# Recognizing a mixed strand surface: a nanobody against a DUF6702 protein

A surface that sets charged groups beside aliphatic and aromatic side chains poses two problems at once. A binder must cover the nonpolar parts, yet give partners to the polar groups it pulls out of water. The site here, formed mostly by strands and a neighboring loop, is such a surface. It belongs to a DUF6702 family protein from Rheinheimera, and the sequence may represent one domain.

Target sequence: MRWIFAFVFSLLPLASQAHQLNAAVTTVLFNPRSGQLEIMHKFFVHDAEHALRHLRKEAGAAHQHGAVDLLQNEHNRMQFADYVTTEFELQWLFAEGTKPVSLTLLGAEVDGNNLWVYQEASPDTSAIGLKIRQNSLHQFWAKQVNLVNVEKDGKVRSLEFRKGQSWQQLLF

The binder is a nanobody of 116 residues, numbered sequentially rather than by an antibody scheme.

Starting design: QVQLVESGGGLVQPGGRLRLSCAASGFTGDILEMQWYRQSPGTERELVAAIRQFPGRTDYGDSVKGRFTISRDNAKTTVYLEMNSLKPEDTATYYCSARDHIGNYWGRGTQVTVSS

Computed backbone of the complex, before any changes:
């Protein structure tokens, strides 16, 4: 008499944890048609609303009433966009030294579940690369990942920024 | 698989109008730019119009500026080309193109013929 043991492998449903991403994507585009450096930041609306609530608390403005609704409130969108401008920096990299990129904030808009923040700059054609800092949301989420895509001459180069990572650079 | 499907081409008289559509599918990330190009036999392909995510800006070729309008649907997966005041020199195969972070993609084209 022989015993046959059927082992049933139970698959634990870990999918819900794997889909909870704190992520943002920034595109830095050298656009030959506009002649501009075009910067687009994409955040989840929920993350941006949560961050804005924390920013108001830290500034001693926690008594500000109402939701941090981004869809219908331009002031809230621009307050978050201003925060992004403090956490995102570019520098032109030269053979000897660097120079800050002068970024102009153009605005922010909600599109579906995303908040887009737009910036612009004039390109420096003598630069050999960029130094980049993207710390947005790292003060709120230790697992936040900020992807930066630099698009130039039909090529895309990517950097990831995690909490504790500051300036990184890339060459063209 | 990424797919771009053009429609709306046809035969039209000078001074007429047409509306082209291009439906995008199979993209896994953001579509950052959608474009219309055209090519006539014996010529090089030329940009007709482009629409970009940043910040919804549009560009037009000099020969179509003021006559053609590019737009996108709210889902940003379908691009349109509204063509007004059509001329015989607008006769061409019109191609849809889209760009994401990985590369550029092309449709198979739709024929527009402007003839009396």
């Amino acid at each position: 008499m022989r015993w046959i043991f059927a082992f049933v492998f139970s698959l634990l449903p870990l999918a819900s944890q794997a889909h909870q991403l704190n992520a943002a994507v920034t595109t830095v585009l050298f656009n030959p048609r506009s002649g501009q450096l075009e910067i687009m930041h994409k955040f989840f609306v929920h993350d941006a609303e949560h961050a804005l609530r924390h920013l108001r608390k830290e500034a001693g403005a926690a008594h500000q009433h109402g939701a941090v609704d981004l869809l219908q409130n331009e002031h809230n969108r621009m307050q978050f966009a201003d925060y992004v401008t403090t956490e995102f920096e570019l520098q032109w990299l030269f053979a000897e030294g660097t120079k800050p990129v002068s970024l102009t904030l153009l605005g922010a808009e909600v599109d579906g579940n995303n908040l887009w923040v737009y910036q612009e700059a004039s390109p420096d054609t003598s630069a050999i690369g960029l130094k980049i800092r993207q710390n947005s949301l790292h003060q709120f989420w230790a697992k936040q990942v900020n992807l930066v895509n630099v698009e130039k001459d039909g090529k895309v180069r990517s950097l990831e920024f995690r909490k504790g990572q500051s300036w990184q650079q890339l060459l063209f | 698989q990424v797919q771009l499907v053009e429609s709306g081409g046809g035969l039209v008289q000078p001074g007429g109008r047409l509306r082209l559509s291009c439906a995008a599918s199979g993209f896994t990330g953001d579509i950052l730019e959608m474009q219309w190009y055209r090519q006539s036999p014996g010529t090089e392909r030329e940009l007709v119009a482009a629409i970009r995510q940043f910040p919804g800006r549009t560009d037009y070729g000099d020969s179509v500026k003021g006559r053609f309008t590019i737009s996108r649907d709210n889902a940003k997966t379908t691009v349109y080309l509204e063509m007004n005041s059509l001329k015989p020199e607008d006769t061409a195969t019109y191609y849809c193109s889209a760009r994401d972070h990985i590369g550029n993609y092309w449709g198979r084209g739709t024929q527009v013929t402007v003839s009396s």

Every structure and outcome here reflects a prediction model's reading of the interface, not a laboratory measurement. Each mutant is made from the current lead and compared with it.

At the outset, the binder's CDR2 covers target M40, L106, W116 and Y118. CDR1 pairs with target R33 and K42, while CDR3 reaches target T27, N149 and E151.

## 1. P55S and D59P

Together, P55S and D59P give a large predicted loss. In the lead, binder P55 rests against target Y118, and binder D59 forms a salt bridge with target R33. The mutant has no reliable pose, so its contacts cannot be read. Besides removing a charge, moving a proline may disturb the CDR2 backbone, but the two effects cannot be separated.

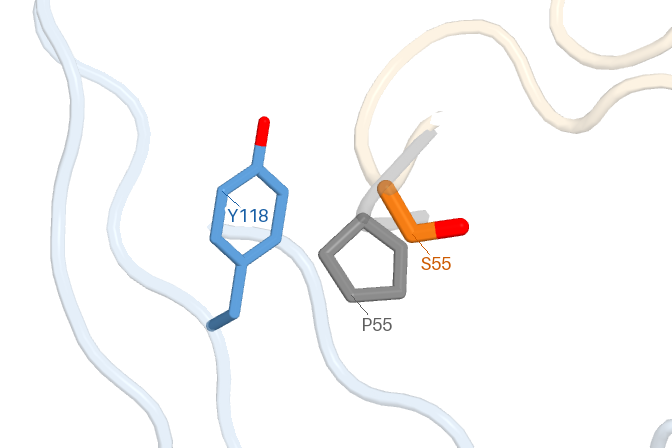
P55S near target Y118, overlaid on the earlier pose, with the old side chain gray, the new one orange and target residues blue. The close-ups each come from a single predicted structure, whose polar contacts are dashed; the description keeps to bonds found in a majority of the models.

## 2. R52Y and F54Y

The pair R52Y and F54Y is predicted to be very harmful. Binder R52 normally pairs with target E38, while F54 nestles among target E38, I39, M40, L106, Y118 and Q119. The model cannot place the mutant with confidence. An added hydroxyl may fit poorly in the snug setting of position 54, though the change at 52 could also be responsible.

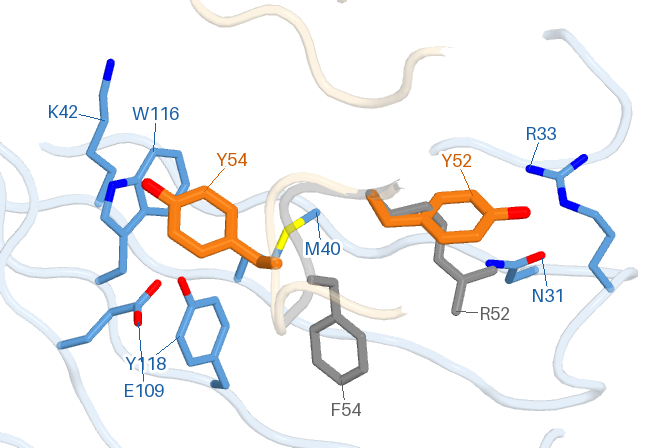
R52Y and F54Y overlaid on the earlier pose, with target residues including R33, M40 and Y118.

## 3. H101N

H101N makes the nanobody more likely to bind, by the model. The histidine lies against target T27 and N149 and hydrogen-bonds to N149 and E151. Asparagine trades these contacts for a hydrogen bond to T27, and binder K76 now also packs against target D111. A small amide may suit this polar edge, but the contacts alone do not explain the gain. This mutant becomes the current lead.

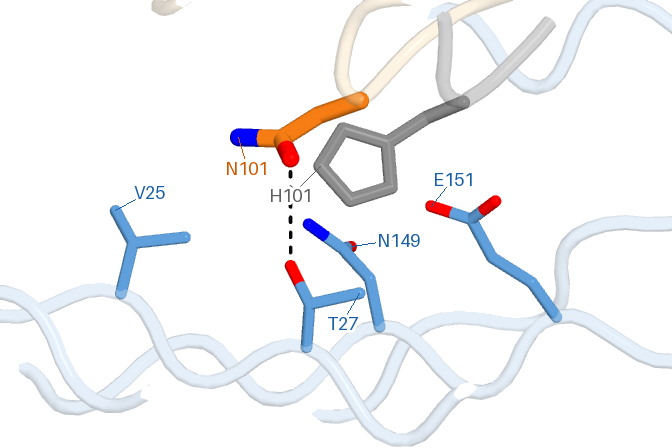
H101N with target V25, T27, N149 and E151.

## 4. A50W and Q53W

A large predicted loss follows A50W and Q53W. Binder A50 only grazes target R33, whereas Q53 lies over target M40 and W116 and hydrogen-bonds to Y118. No dependable pose emerges with the tryptophans. Crowding by either indole ring is a plausible cause.

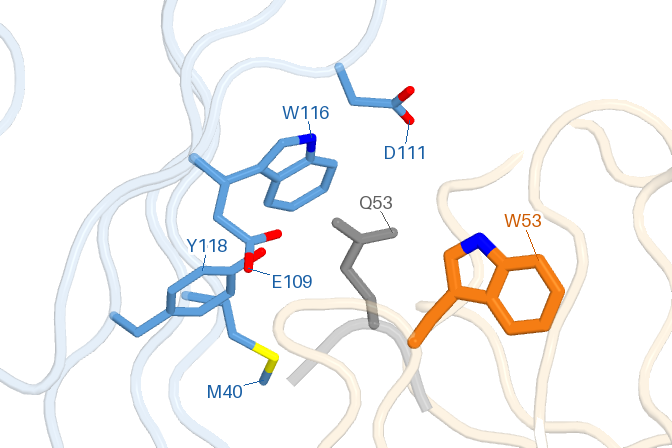
Q53W with target M40, E109, D111, W116 and Y118.

## 5. Q53I

Q53I is predicted to be harmful. Isoleucine keeps none of glutamine's contacts steadily, and the pose shifts. The binder gains contacts at target N31, R33 and E38, but its F54 slips off E38 and M40. Position 53 seems to need reach and a polar tip, which a short, branched hydrocarbon lacks.

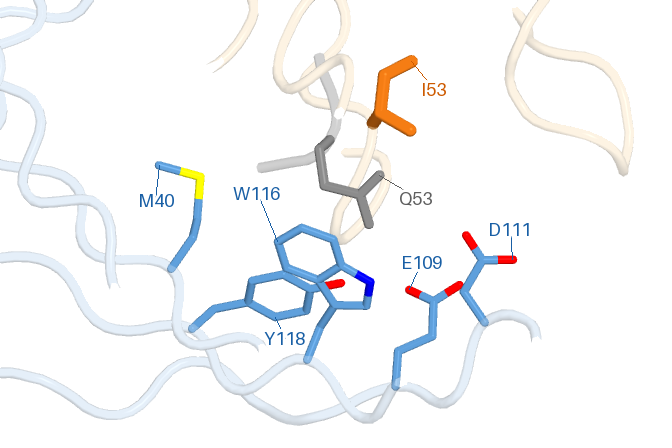
Q53I with target M40, W116 and Y118 and the acids E109 and D111.

## 6. E33N

With E33N alone, the binder is far less likely to bind, by the model. The glutamate forms a salt bridge with target R33, and the shorter, neutral asparagine leaves no trustworthy pose. Since nothing else changes, this is good reason to infer that the charge pair helps anchor the complex.

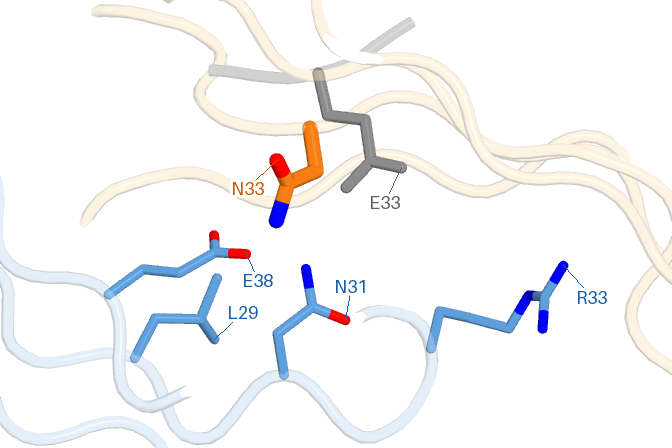
Binder substitution E33N with target L29, N31, R33 and E38.

## 7. Q53R

Q53R is predicted to be harmless, with no clear benefit. Arginine gives up glutamine's hydrogen bond to target Y118 and its contact with M40, but packs against W116 and Y118 and forms a salt bridge with D111. Meanwhile, binder K76 loses its packing against D111, and binder N101 its hydrogen bond to target T27. These exchanges appear to cancel, and the lead keeps Q53.

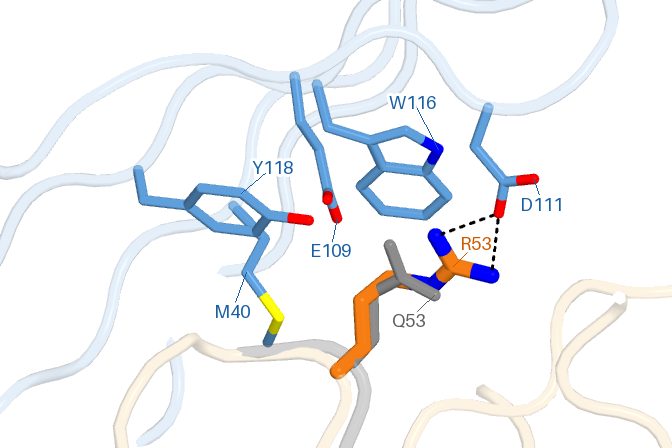
Q53R with target M40, D111, W116 and Y118.

## 8. D30A, D100H and I102M

Combining D30A, D100H and I102M is predicted to be severely harmful. Binder D30 packs against target K42 and W116 and forms a salt bridge with K42. Binder D100 and I102 merely brush target E151 and A6, respectively. The mutant's placement is uncertain. Removal of the D30 charge is the obvious suspect, though it is not tested alone.

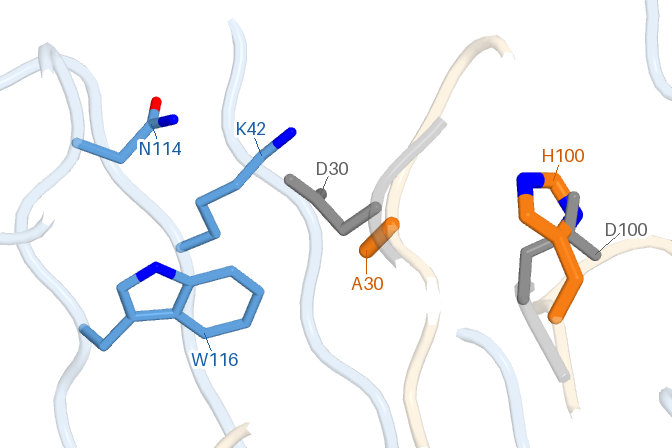
D30A and D100H overlaid on the earlier pose, with target K42, N114 and W116.

## 9. F54H, P55W and D100R

The model rates the mutant with F54H, P55W and D100R as much less likely to bind. Binder F54 and P55 both lie against target Y118, with F54 also covering M40 and L106, while D100 hardly engages the target. No credible pose remains. A polar ring at 54 and added bulk at 55 could each spoil the packing, and the charge reversal at 100 may contribute.

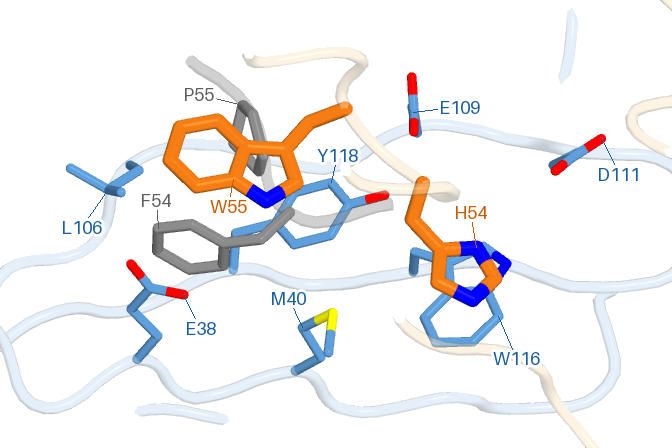
F54H and P55W overlaid on the earlier pose, with target residues including M40, L106 and Y118.

## 10. Q53R and F54I

Q53R with F54I yields a predicted gain. Binder R53 spans target M40, W116 and Y118 and pairs with D111. I54 retains phenylalanine's contacts with target E38, M40, L106 and Y118, losing Q119. Elsewhere, binder R52 hydrogen-bonds to target S34 and moves away from the like charge of R33, and binder K76 pairs with target E109. Binder N101 loses its bond to target T27.

Because Q53R alone makes no difference to the same lead, the gain points to F54I, by itself or in concert with arginine. The smaller nonpolar side chain may let the loop settle more comfortably. Both substitutions enter the current lead.

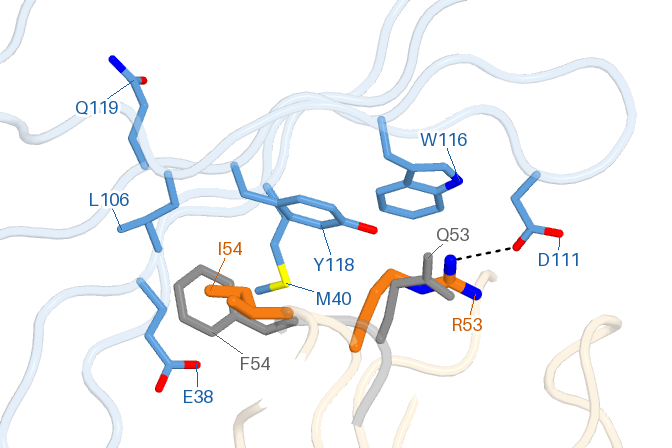
Q53R and F54I with target E38, M40, L106, D111, W116 and Y118.

## 11. D30Y, R52Q and N101T

The set D30Y, R52Q and N101T brings a steep predicted loss. It removes the charges with which binder D30 meets target K42 and binder R52 meets target E38. N101 by now makes only glancing contacts. The model finds no convincing pose, and although D30 is again involved, no single substitution can be blamed.

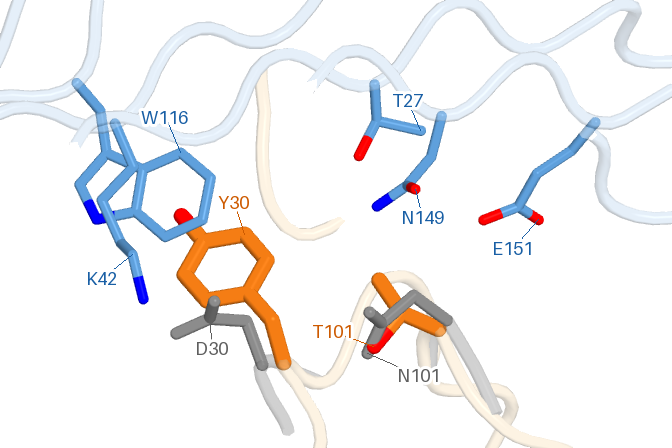
D30Y and N101T overlaid on the earlier pose, with target T27, K42, W116, N149 and E151.

## 12. R99G

R99G leaves the binder less likely to bind, by the model. Arginine packs against target L29 and forms a salt bridge with E151, whereas glycine makes no lasting contact. The loss probably reflects the missing side chain, perhaps along with a floppier CDR3.

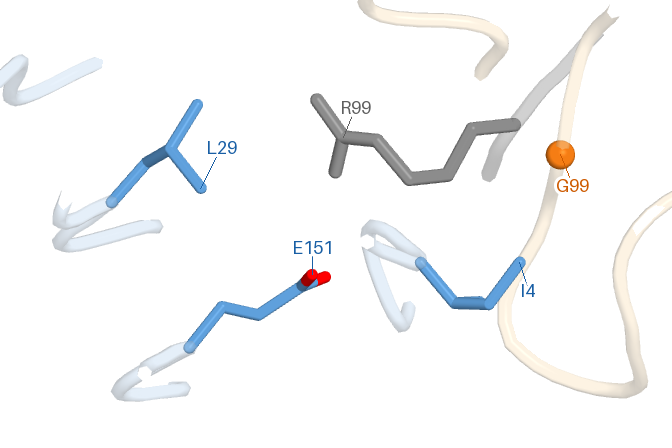
R99G with target I4, L29 and E151.

## 13. N101G

N101G is predicted to be essentially neutral. Asparagine and glycine alike only skim target N149, E151 and V156. Binder L32 gains contact with target W116, and binder R99 shifts its packing from target L29 to E151. The amide apparently contributes little in this lead, which stays unchanged.

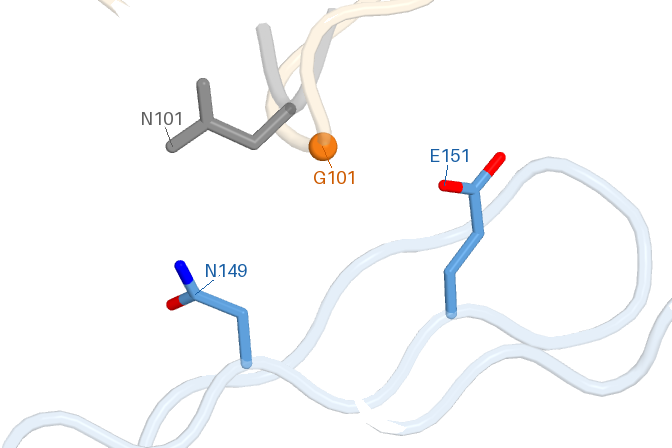
N101G with target N149 and E151.

## 14. A50S, R52P and D59K

A50S, R52P and D59K are together predicted to be harmless, though not helpful. Serine, like alanine, only grazes target R33. Proline gives up arginine's bonds to target S34 and E38, and lysine still packs against R33 but cannot form a salt bridge with it. Binder K76 also loses its pairing with target E109.

In possible compensation, binder E33 gains a hydrogen bond to target N31 and packs against R33, and binder L32 meets target W116. The salt bridges from 52 and 59 thus seem dispensable in this combination. The lead is retained.

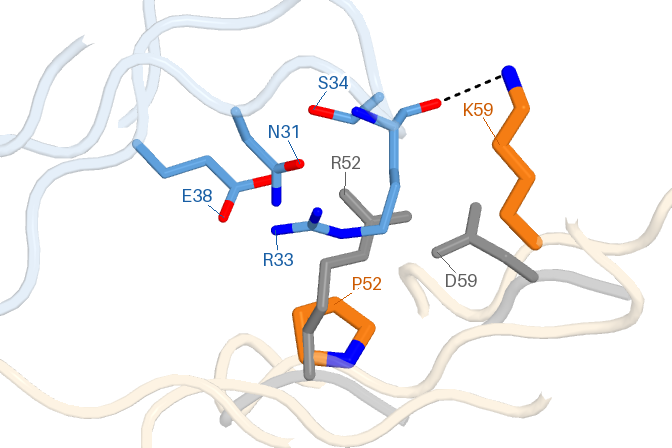
R52P and D59K with target N31, R33, S34 and E38.

## 15. P55G, N101H and I102V

The combination of P55G, N101H and I102V is predicted to be helpful. Glycine largely surrenders proline's contact with target Y118. The restored H101, unlike the loosely engaged asparagine, packs against target F5 and T27 and hydrogen-bonds to E151. V102 also meets F5, where isoleucine had no consistent partner. Binder E33 engages target N31 and R33 more closely, while binder R99 lets go of target L29 and E151, and binder R52 again nears the like charge of R33.

The new packing on F5 may explain the gain, but no substitution is isolated. Since replacing H101 helped in mutant 3, its value probably depends on its surroundings. All three substitutions are carried forward.

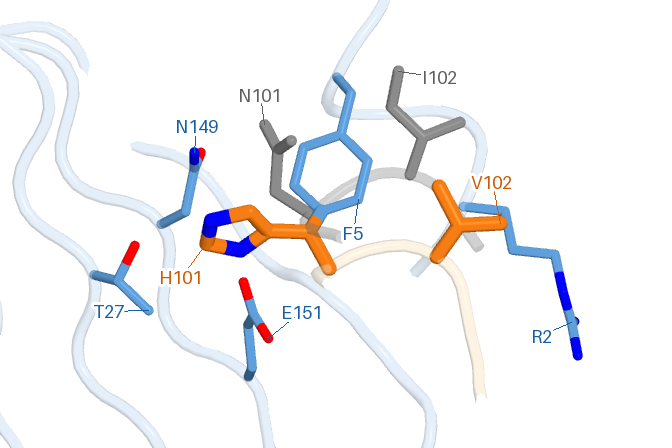
N101H and I102V with target R2, F5, T27, N149 and E151.

## What this target asks of a binder

Mutant 15 is the best design overall, differing from the start by Q53R, F54I, P55G and I102V. Its interface is modelled with confidence, and it is predicted to be far more likely to bind than the starting nanobody.

Final design: QVQLVESGGGLVQPGGRLRLSCAASGFTGDILEMQWYRQSPGTERELVAAIRRIGGRTDYGDSVKGRFTISRDNAKTTVYLEMNSLKPEDTATYYCSARDHVGNYWGRGTQVTVSS

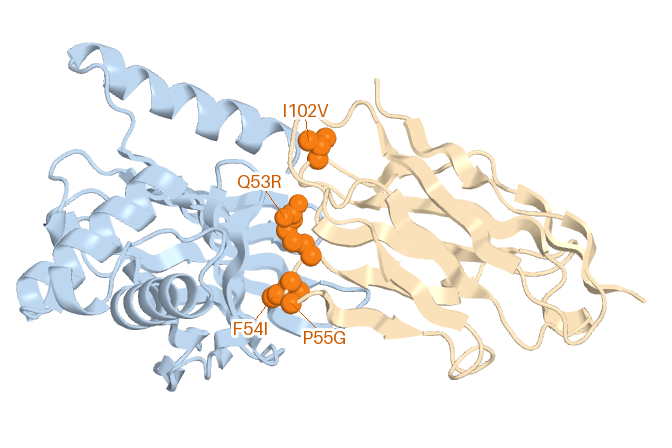
The final complex, with the target pale blue, the binder pale orange and side chains that differ from the start as orange spheres.

The predictions favor a compact nonpolar contact ringed by complementary charges. Binder position 54 does best with isoleucine against target L106 and Y118. Position 53 suits a long side chain with a polar tip, such as arginine lying along target W116 and Y118 to reach D111.

Around this center, the clearest requirement is glutamate at binder position 33, facing target R33. Aspartate at 30, facing target K42, also looks worth keeping, although it is only ever replaced alongside other residues. Arginine at 99 is preferred to glycine, even though its partner shifts to target N31 in the final design. Histidine at 101 and valine at 102 can cover target F5, while positions 52 and 59 allow some latitude.

The predictions argue against neutralizing the CDR1 acids, stripping the side chain from 99 or putting a short hydrocarbon at 53. Less certainly, since the evidence comes from combined substitutions, they also disfavor tryptophans in CDR2 and polar rings at 54.